The target was a DUF4373 domain-containing protein from Coriobacteriia.

Target sequence: MAKITQADIEDAAKNPLKYFSHDSHAAEDTKCRRLLRRCGMEGYGRWWRLCELLAAEDGHRVSVADAEDEELLAESLSFDGTDELGAFLITLTDCGLISMPGDGFISAQLVTEASLYFGKKRASGGKGGSNRGSKGA

Starting nanobody sequence: EVQLVESGGGVVQPGGSLRLSCAASGFTFSVSGMAWYRQAAGIERELIASINFIGYAIYVDSVKGRFTISRDNSENTMYLQMNSLRAEDTGLYYCARRASGKFEYDYWGQGTLVTVSS

Predicted complex (target, then binder):
């Protein structure tokens, strides 16, 4: 009787993550190799910082809908201004790492997949609060 | 040097259409927020539409559904497609660039005149 629906999983997946898996081979993935080629280790570091922000955000999306949202994100990624942020986010999109569908928000598949994994465990009533999250993508 | 040049204004009958262009130079257009303002005689300029670097557009209620702001980053040009024009749309139309990391607009074009006359 206690059947978990996809809607239950998706609802639980919106909650902020305290942690998520970082694949030890992440830099070898084609999308990350594109990023490293274009932006070096500094851009790779900013990419993972963005993943942290997305994971910790309720709903796992960050806003760039107005100038203040853009400014706050630029500061969070240690850019001097929103022009540098814009160039970086366009690069991440071109690399296939994030989605910017034009609704004023950005997201990343890596974080979405991690959040769905944890959402399934949370909805099933599995042991929450373990020192390690379950394996993510 | 930042330059913004509007074009496409003219005289049109009510219900007609016009497409305005804003040619930009002297800055990295693709990462900049942009907007259209209009100014009727004796009135302060009013924001009518804005578009950010990812193409997210915001409109004031009076033009929503009739006007469409867009951008072509390969041509460094912003557009305003104006349909179903009304007499109250008459005015001088300006394009503006949003200052990096700020709410304000720091550069403006000289404007292009739109006259909607019956």
């Amino acid at each position: 009787m206690a059947k978990i629906t996809q809607a239950d999983i998706e609802d639980a997946a919106k909650n902020p993550l305290k942690y998520f898996s970082h694949d030890s081979h992440a830099a070898e993935d084609t999308k990350c190799r594109r990023l490293l080629r274009r932006c070096g280790m500094e851009g790779y570091g900013r990419w993972w910082r963005l993943c942290e922000l997305l994971a910790a955000e309720d709903g796992h999306r960050v806003s760039v809908a107005d100038a203040e949202d853009e400014e706050l994100l630029a500061e969070s990624l240690s850019f001097d201004g929103t022009d540098e942020l814009g160039a970086f986010l366009i690069t991440l999109t071109d690399c296939g790492l994030i989605s910017m569908p034009g609704d004023g928000f950005i997201s990343a598949q890596l974080v979405t997949e991690a959040s769905l994994y944890f959402g399934k465990k949370r909805a099933s009533g599995g042991k929450g609060g373990s020192n390690r999250g379950s394996k993510g993508a | 040097e930042v330059q913004l040049v509007e074009s496409g204004g003219g005289v049109v009958q009510p219900g007609g259409s016009l497409r305005l262009s804003c040619a930009a130079s002297g800055f990295t257009f693709s990462v900049s927020g942009m907007a259209w303002y209009r100014q009727a005689a004796g009135i302060e300029r009013e924001l009518i539409a804005s578009i950010n670097f990812i193409g997210y557009a915001i409109y004031v209620d009076s033009v929503k559904g009739r006007f469409t702001i867009s951008r072509d980053n390969s041509e460094n040009t912003m557009y305003l497609q104006m349909n179903s024009l009304r007499a109250e749309d008459t005015g001088l139309y300006y394009c503006a660039r949003r200052a990096s990391g700020k709410f304000e607009y720091d550069y403006w074009g000289q404007g292009t005149l739109v006259t909607v006359s019956s």

All structures and binding outcomes described here were computed, and none was measured.

## Mutant 1: R98F

Arg98, in the binder's CDR3, lay against target Ala67 and formed a salt bridge with Glu70. The sequence containing R98F was predicted to bind more loosely than its parent, the starting nanobody. It could not be placed reliably, but a phenyl ring cannot pair with a carboxylate, so the missing charge was a likely cause.

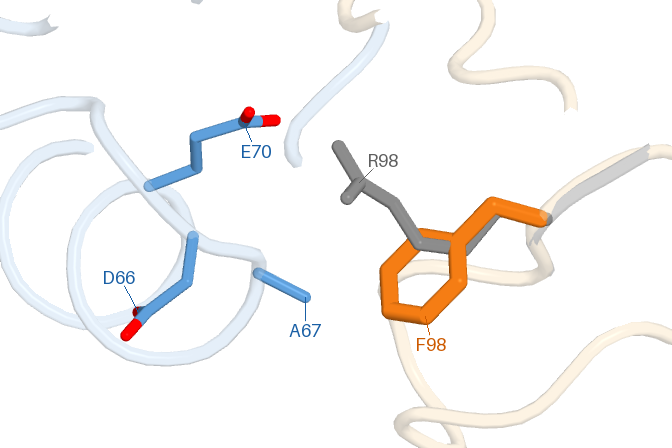
R98F laid onto the parent's pose, with the old side chain gray, the new one orange, and target Asp66, Ala67 and Glu70 blue. Dashes in these pictures mark polar contacts in a single prediction; some don't hold up in repeat predictions, and the text doesn't count them.

## Mutant 2: F53I

Phe53 in CDR2 rested on target Glu70, Gly86, Leu89 and Met100. F53I was modelled as a probable impairment. No trustworthy pose emerged, though isoleucine, shorter and branched, presumably could not cover this largely nonpolar patch as the flat ring had.

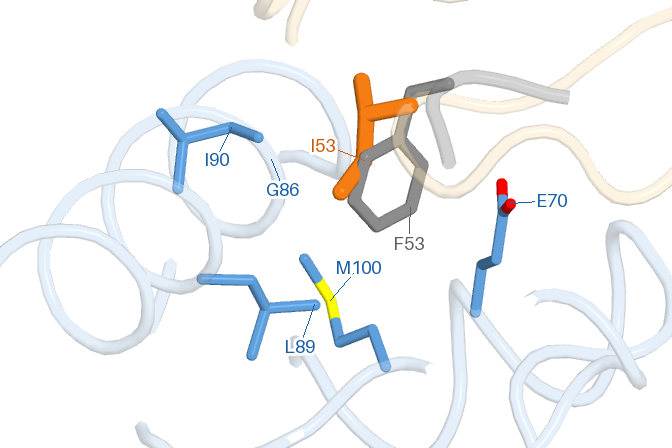
F53I beside target Glu70, Gly86, Leu89 and Met100.

## Mutant 3: R98I/F103Y

These CDR3 swaps replaced Arg98, the partner of target Glu70, and Phe103, which leaned on target Ala67 and Glu68. Modelling suggested that, with R98I/F103Y, the binder lost affinity. Its placement was uncertain. Removing the salt bridge could account for the result, but the tyrosine's share could not be separated.

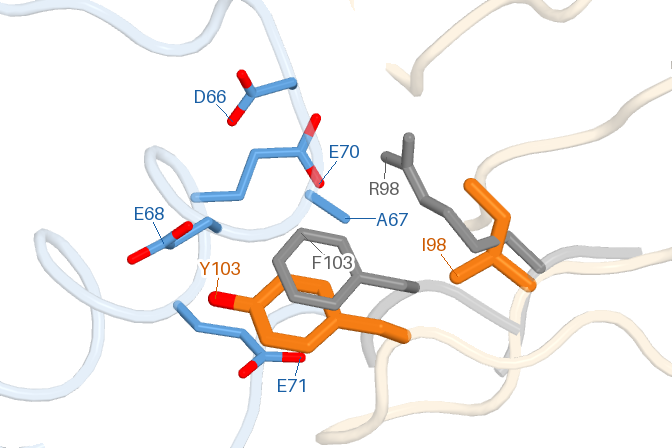
R98I/F103Y near target Ala67, Glu68, Glu70 and Glu71.

## Mutant 4: V31L/S100E

Val31 in CDR1 sat against a target helix at Asp83, Gly86 and Ala87, while Ser100 in CDR3 grazed target Gly81, Thr82 and Asp83. With the parent as baseline, V31L/S100E lowered predicted affinity. The new contacts were unresolved. Leucine may have crowded the helix, or glutamate may have been repelled by target Asp83 and Glu84.

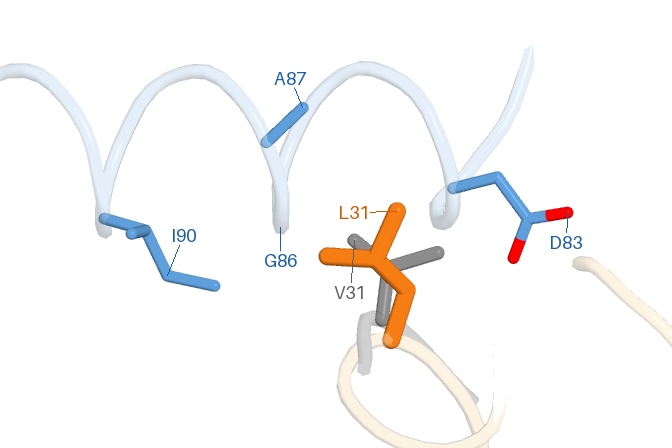
V31L against target Asp83, Gly86, Ala87 and Ile90.

## Mutant 5: V31R

V31R put a long, positive side chain where the binder's valine met target Asp83, Gly86 and Ala87. Predicted binding went down, and the complex had no dependable geometry. Despite the nearby aspartate, this close approach to the helix probably suited a compact nonpolar group better.

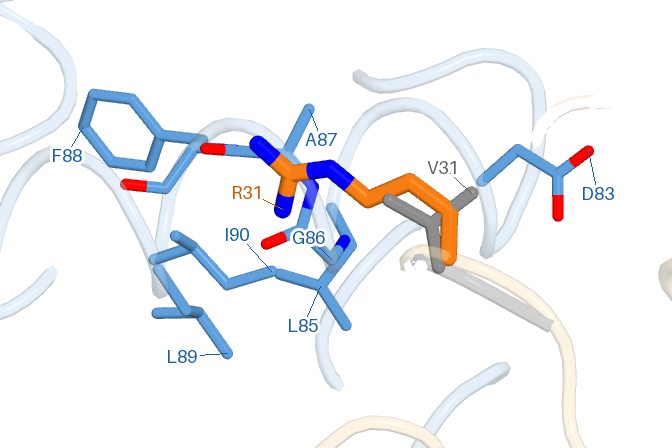
V31R laid onto the parent's pose, near target Asp83, Gly86, Ala87 and Ile90.

## Mutant 6: N52W

Asn52 in CDR2 hydrogen-bonded to the backbone of target Val64. The sequence containing N52W was expected to bind more loosely. No convincing arrangement was found, but reaching a backbone takes a close fit, and a bulky indole was unlikely to manage it in place of a small amide.

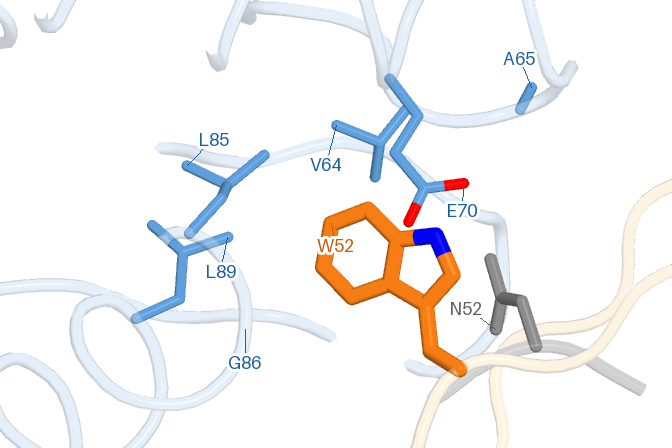
N52W among target Val64, Ala65, Glu70 and Leu85.

## Mutant 7: V31G

V31G removed the CDR1 side chain that touched target Asp83, Gly86 and Ala87. The prediction was a probable impairment, without a settled pose. Glycine offers little packing surface and loosens a loop. Taken with the arginine result, this suggested that the position needed some bulk, but not much. The starting nanobody remained the parent.

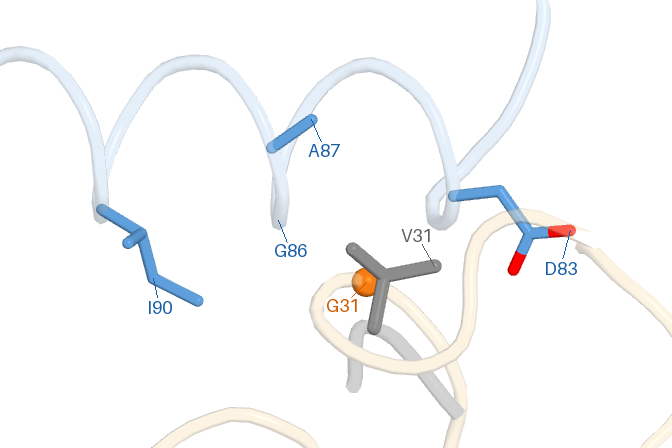
V31G facing target Asp83, Gly86, Ala87 and Ile90.

## Mutant 8: S100N

The binder's Ser100 only skimmed target Gly81, Thr82 and Asp83. Modelling suggested that, upon S100N, the binder gained affinity. Asn100 hydrogen-bonded to the backbone of target Thr82 and Asp83, lay against Asp83 and also hydrogen-bonded to Glu84. The longer, neutral amide apparently reached polar groups that serine had missed in this parent. The swap was carried forward.

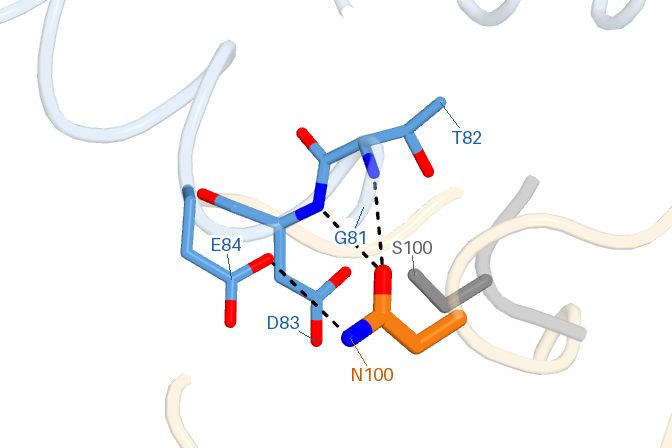
S100N alongside target Gly81, Thr82, Asp83 and Glu84.

## Mutant 9: I54A/F103T

Ile54 in CDR2 contacted target Val64, Met100 and Gly104, and Phe103 in CDR3 now covered target Ala67, Glu68 and Glu71. Relative to the parent, I54A/F103T raised predicted affinity greatly, and both swaps were kept.

Ala54 held on to target Met100 alone, and Thr103 just brushed target Ala67 and Glu71. The binder's Phe53, however, gained contacts with target Val64 and Leu85. Trimming its neighbour may have let the ring settle deeper, while threonine may have suited the acidic surroundings better than phenylalanine. Neither swap was tried alone, so neither could take the credit.

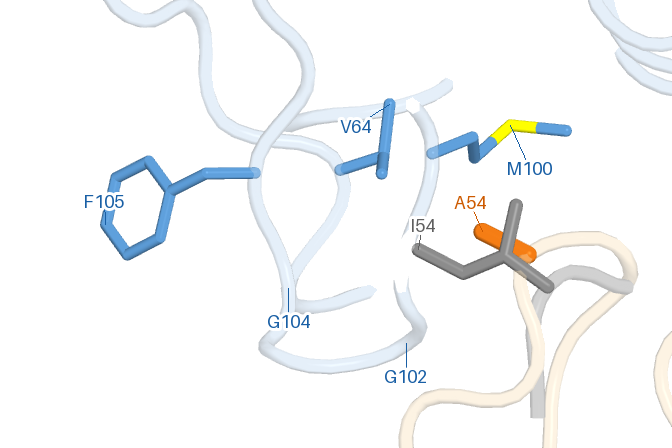
I54A near target Val64, Met100 and Gly104.

## Mutant 10: F53Y

The binder's Phe53 now nestled among target Val64, Glu70, Leu85, Gly86, Leu89 and Met100. With F53Y, predicted binding went down sharply. Tyr53 kept only Glu70, Gly86 and Leu89, and the binder's Ala54 came away from target Met100. The added hydroxyl, costly to bury without a partner, probably displaced the ring from its nonpolar seat.

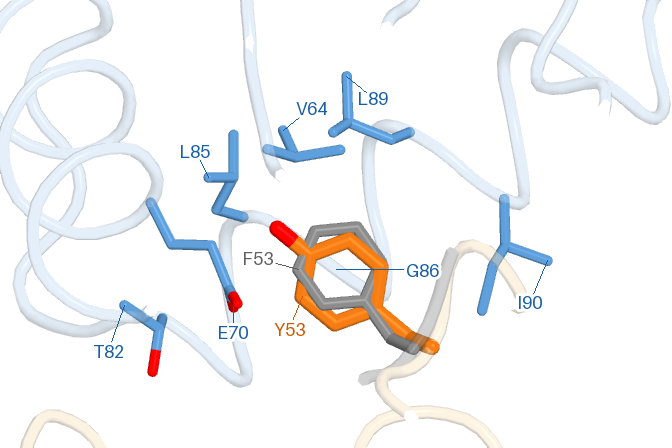
F53Y among target Val64, Glu70, Leu85, Gly86 and Leu89.

## Mutant 11: S32G/F53L

Ser32 in CDR1 made glancing contact with target Asp83, while Phe53 occupied the patch around target Leu85 and Leu89. The sequence containing S32G/F53L was predicted to bind far more loosely.

Gly32 made no lasting contact, and Leu53 reached only target Gly86, Leu89 and Met100. CDR3 also rearranged: Asn100 let go of target Asp83, and the backbone hydrogen bond of Gly101 moved from target Thr82 to Glu70. A new salt bridge from binder Arg97 to target Asp83 and a contact from Val31 to target Gly86 did not compensate. Loss of the ring was a plausible cause, given F53I, though the glycine may have contributed.

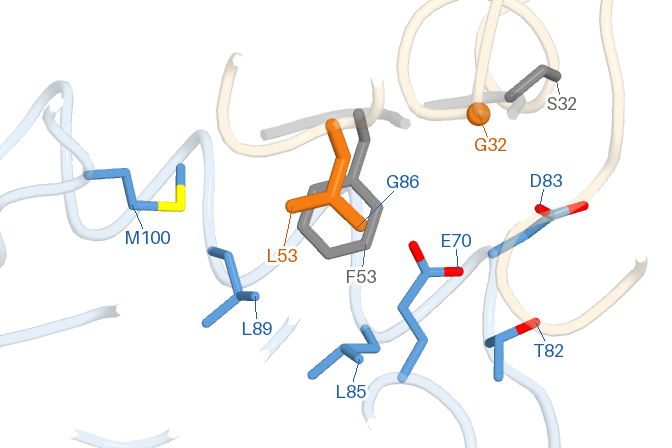
S32G/F53L with target Glu70, Asp83, Leu85, Leu89 and Met100.

## Mutant 12: N100S

N100S restored serine where the binder's asparagine bonded to target Thr82, Asp83 and Glu84. The computed result was a probable wash. Ser100 now hydrogen-bonded to target Asp83, Val31 picked up target Gly86, and Phe53 lost target Leu85. Asparagine's earlier advantage therefore seemed to depend on context, fading once I54A/F103T was present. The parent kept Asn100.

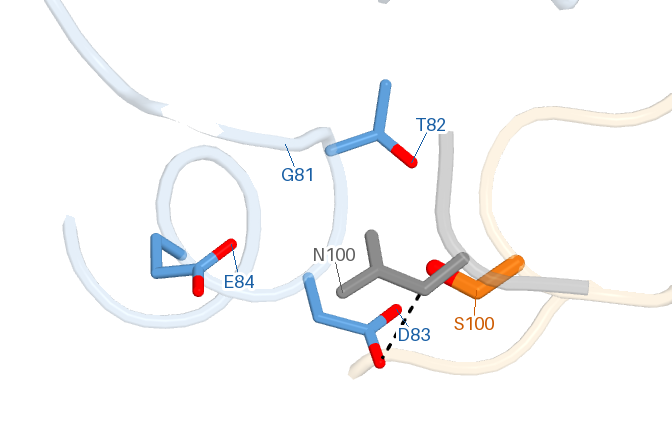
N100S beside target Gly81, Thr82, Asp83 and Glu84.

## Mutant 13: S32N/R98K

The binder's Ser32 lay at the fringe of target Asp83, and its Arg98 still engaged target Ala67 and Glu70. Modelling suggested that, upon S32N/R98K, the binder lost a great deal of affinity. Asn32 found no stable partner, and Lys98 merely grazed Ala67, with no salt bridge. Charge alone seemed insufficient without arginine's reach and forked guanidinium, although a cost from S32N could not be excluded.

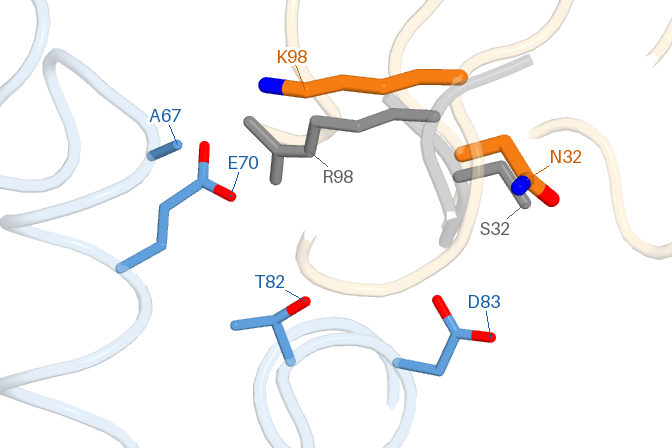
S32N/R98K with target Ala67, Glu70, Thr82 and Asp83.

## Mutant 14: G55S

Gly55 in CDR2 lightly touched target Gly102. Against the parent, G55S raised predicted affinity, and it was carried forward. Ser55 touched the same residue just as lightly, so the contacts did not explain the gain. Serine may have steadied the loop bearing Phe53.

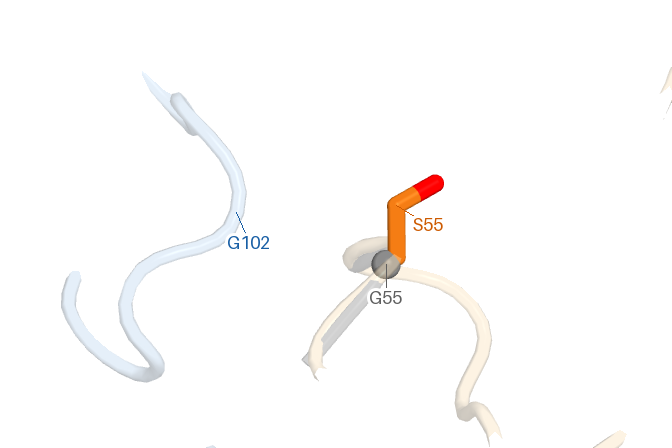
G55S next to target Gly102.

## Mutant 15: N100R

In this parent, Asn100 lay against target Gly81 and Asp83 and hydrogen-bonded to Glu84 and the backbone of Thr82 and Asp83. With N100R, predicted binding went down. Arg100 rested on Asp83 and formed a salt bridge with it, but gave up the other interactions. The binder also lost the contacts of Phe53 with target Leu85, Arg98 with target Ala67, and Gly101 with target Thr82. Accommodating the long side chain probably cost more than the ion pair returned.

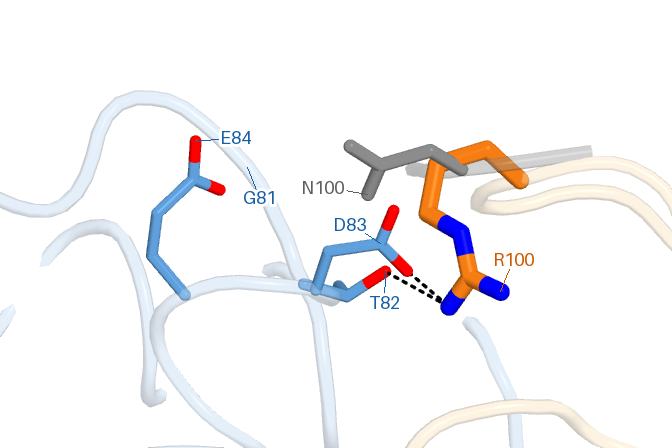
N100R against target Gly81, Thr82, Asp83 and Glu84.

## What the target wanted

The best design was I54A/G55S/S100N/F103T. It was predicted to bind far better than the start, with moderate confidence in its modelled interface.

Final sequence: EVQLVESGGGVVQPGGSLRLSCAASGFTFSVSGMAWYRQAAGIERELIASINFASYAIYVDSVKGRFTISRDNSENTMYLQMNSLRAEDTGLYYCARRANGKTEYDYWGQGTLVTVSS

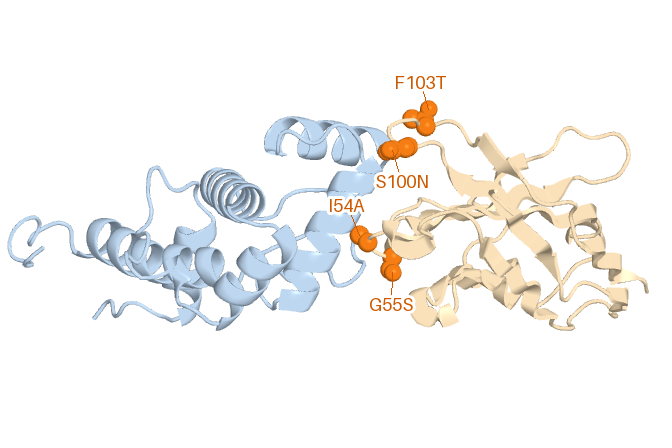
The final complex, with the target pale blue, the binder pale orange, and side chains that differ from the start as orange spheres.

The predictions favored a binder anchored by Phe53 on the target's nonpolar patch of Val64, Leu85, Leu89 and Met100, and by Arg98 paired with target Glu70. Around these, they preferred a compact valine at binder position 31 against the helix, a small amide at 52 for the target's Val64 backbone, and a small, neutral hydrogen-bonding residue at 100, either asparagine or serine. Alanine at 54 and threonine at 103 were favored as a pair, as was serine at 55 on its own. Binder Tyr56, against target Ala65, Asp103 and Gly104, and Gly101, bonded to target Thr82, also formed part of the interface but were never varied.

The predictions disfavored designs with an aliphatic or hydroxylated replacement for Phe53, or with phenylalanine, isoleucine or even lysine in place of Arg98. They also went against those with a longer or absent side chain at 31, bulk at 52, or either charge at 100. Although the site was rich in acidic residues, neither added arginine improved predicted binding, which suggested that fit mattered more than extra positive charge.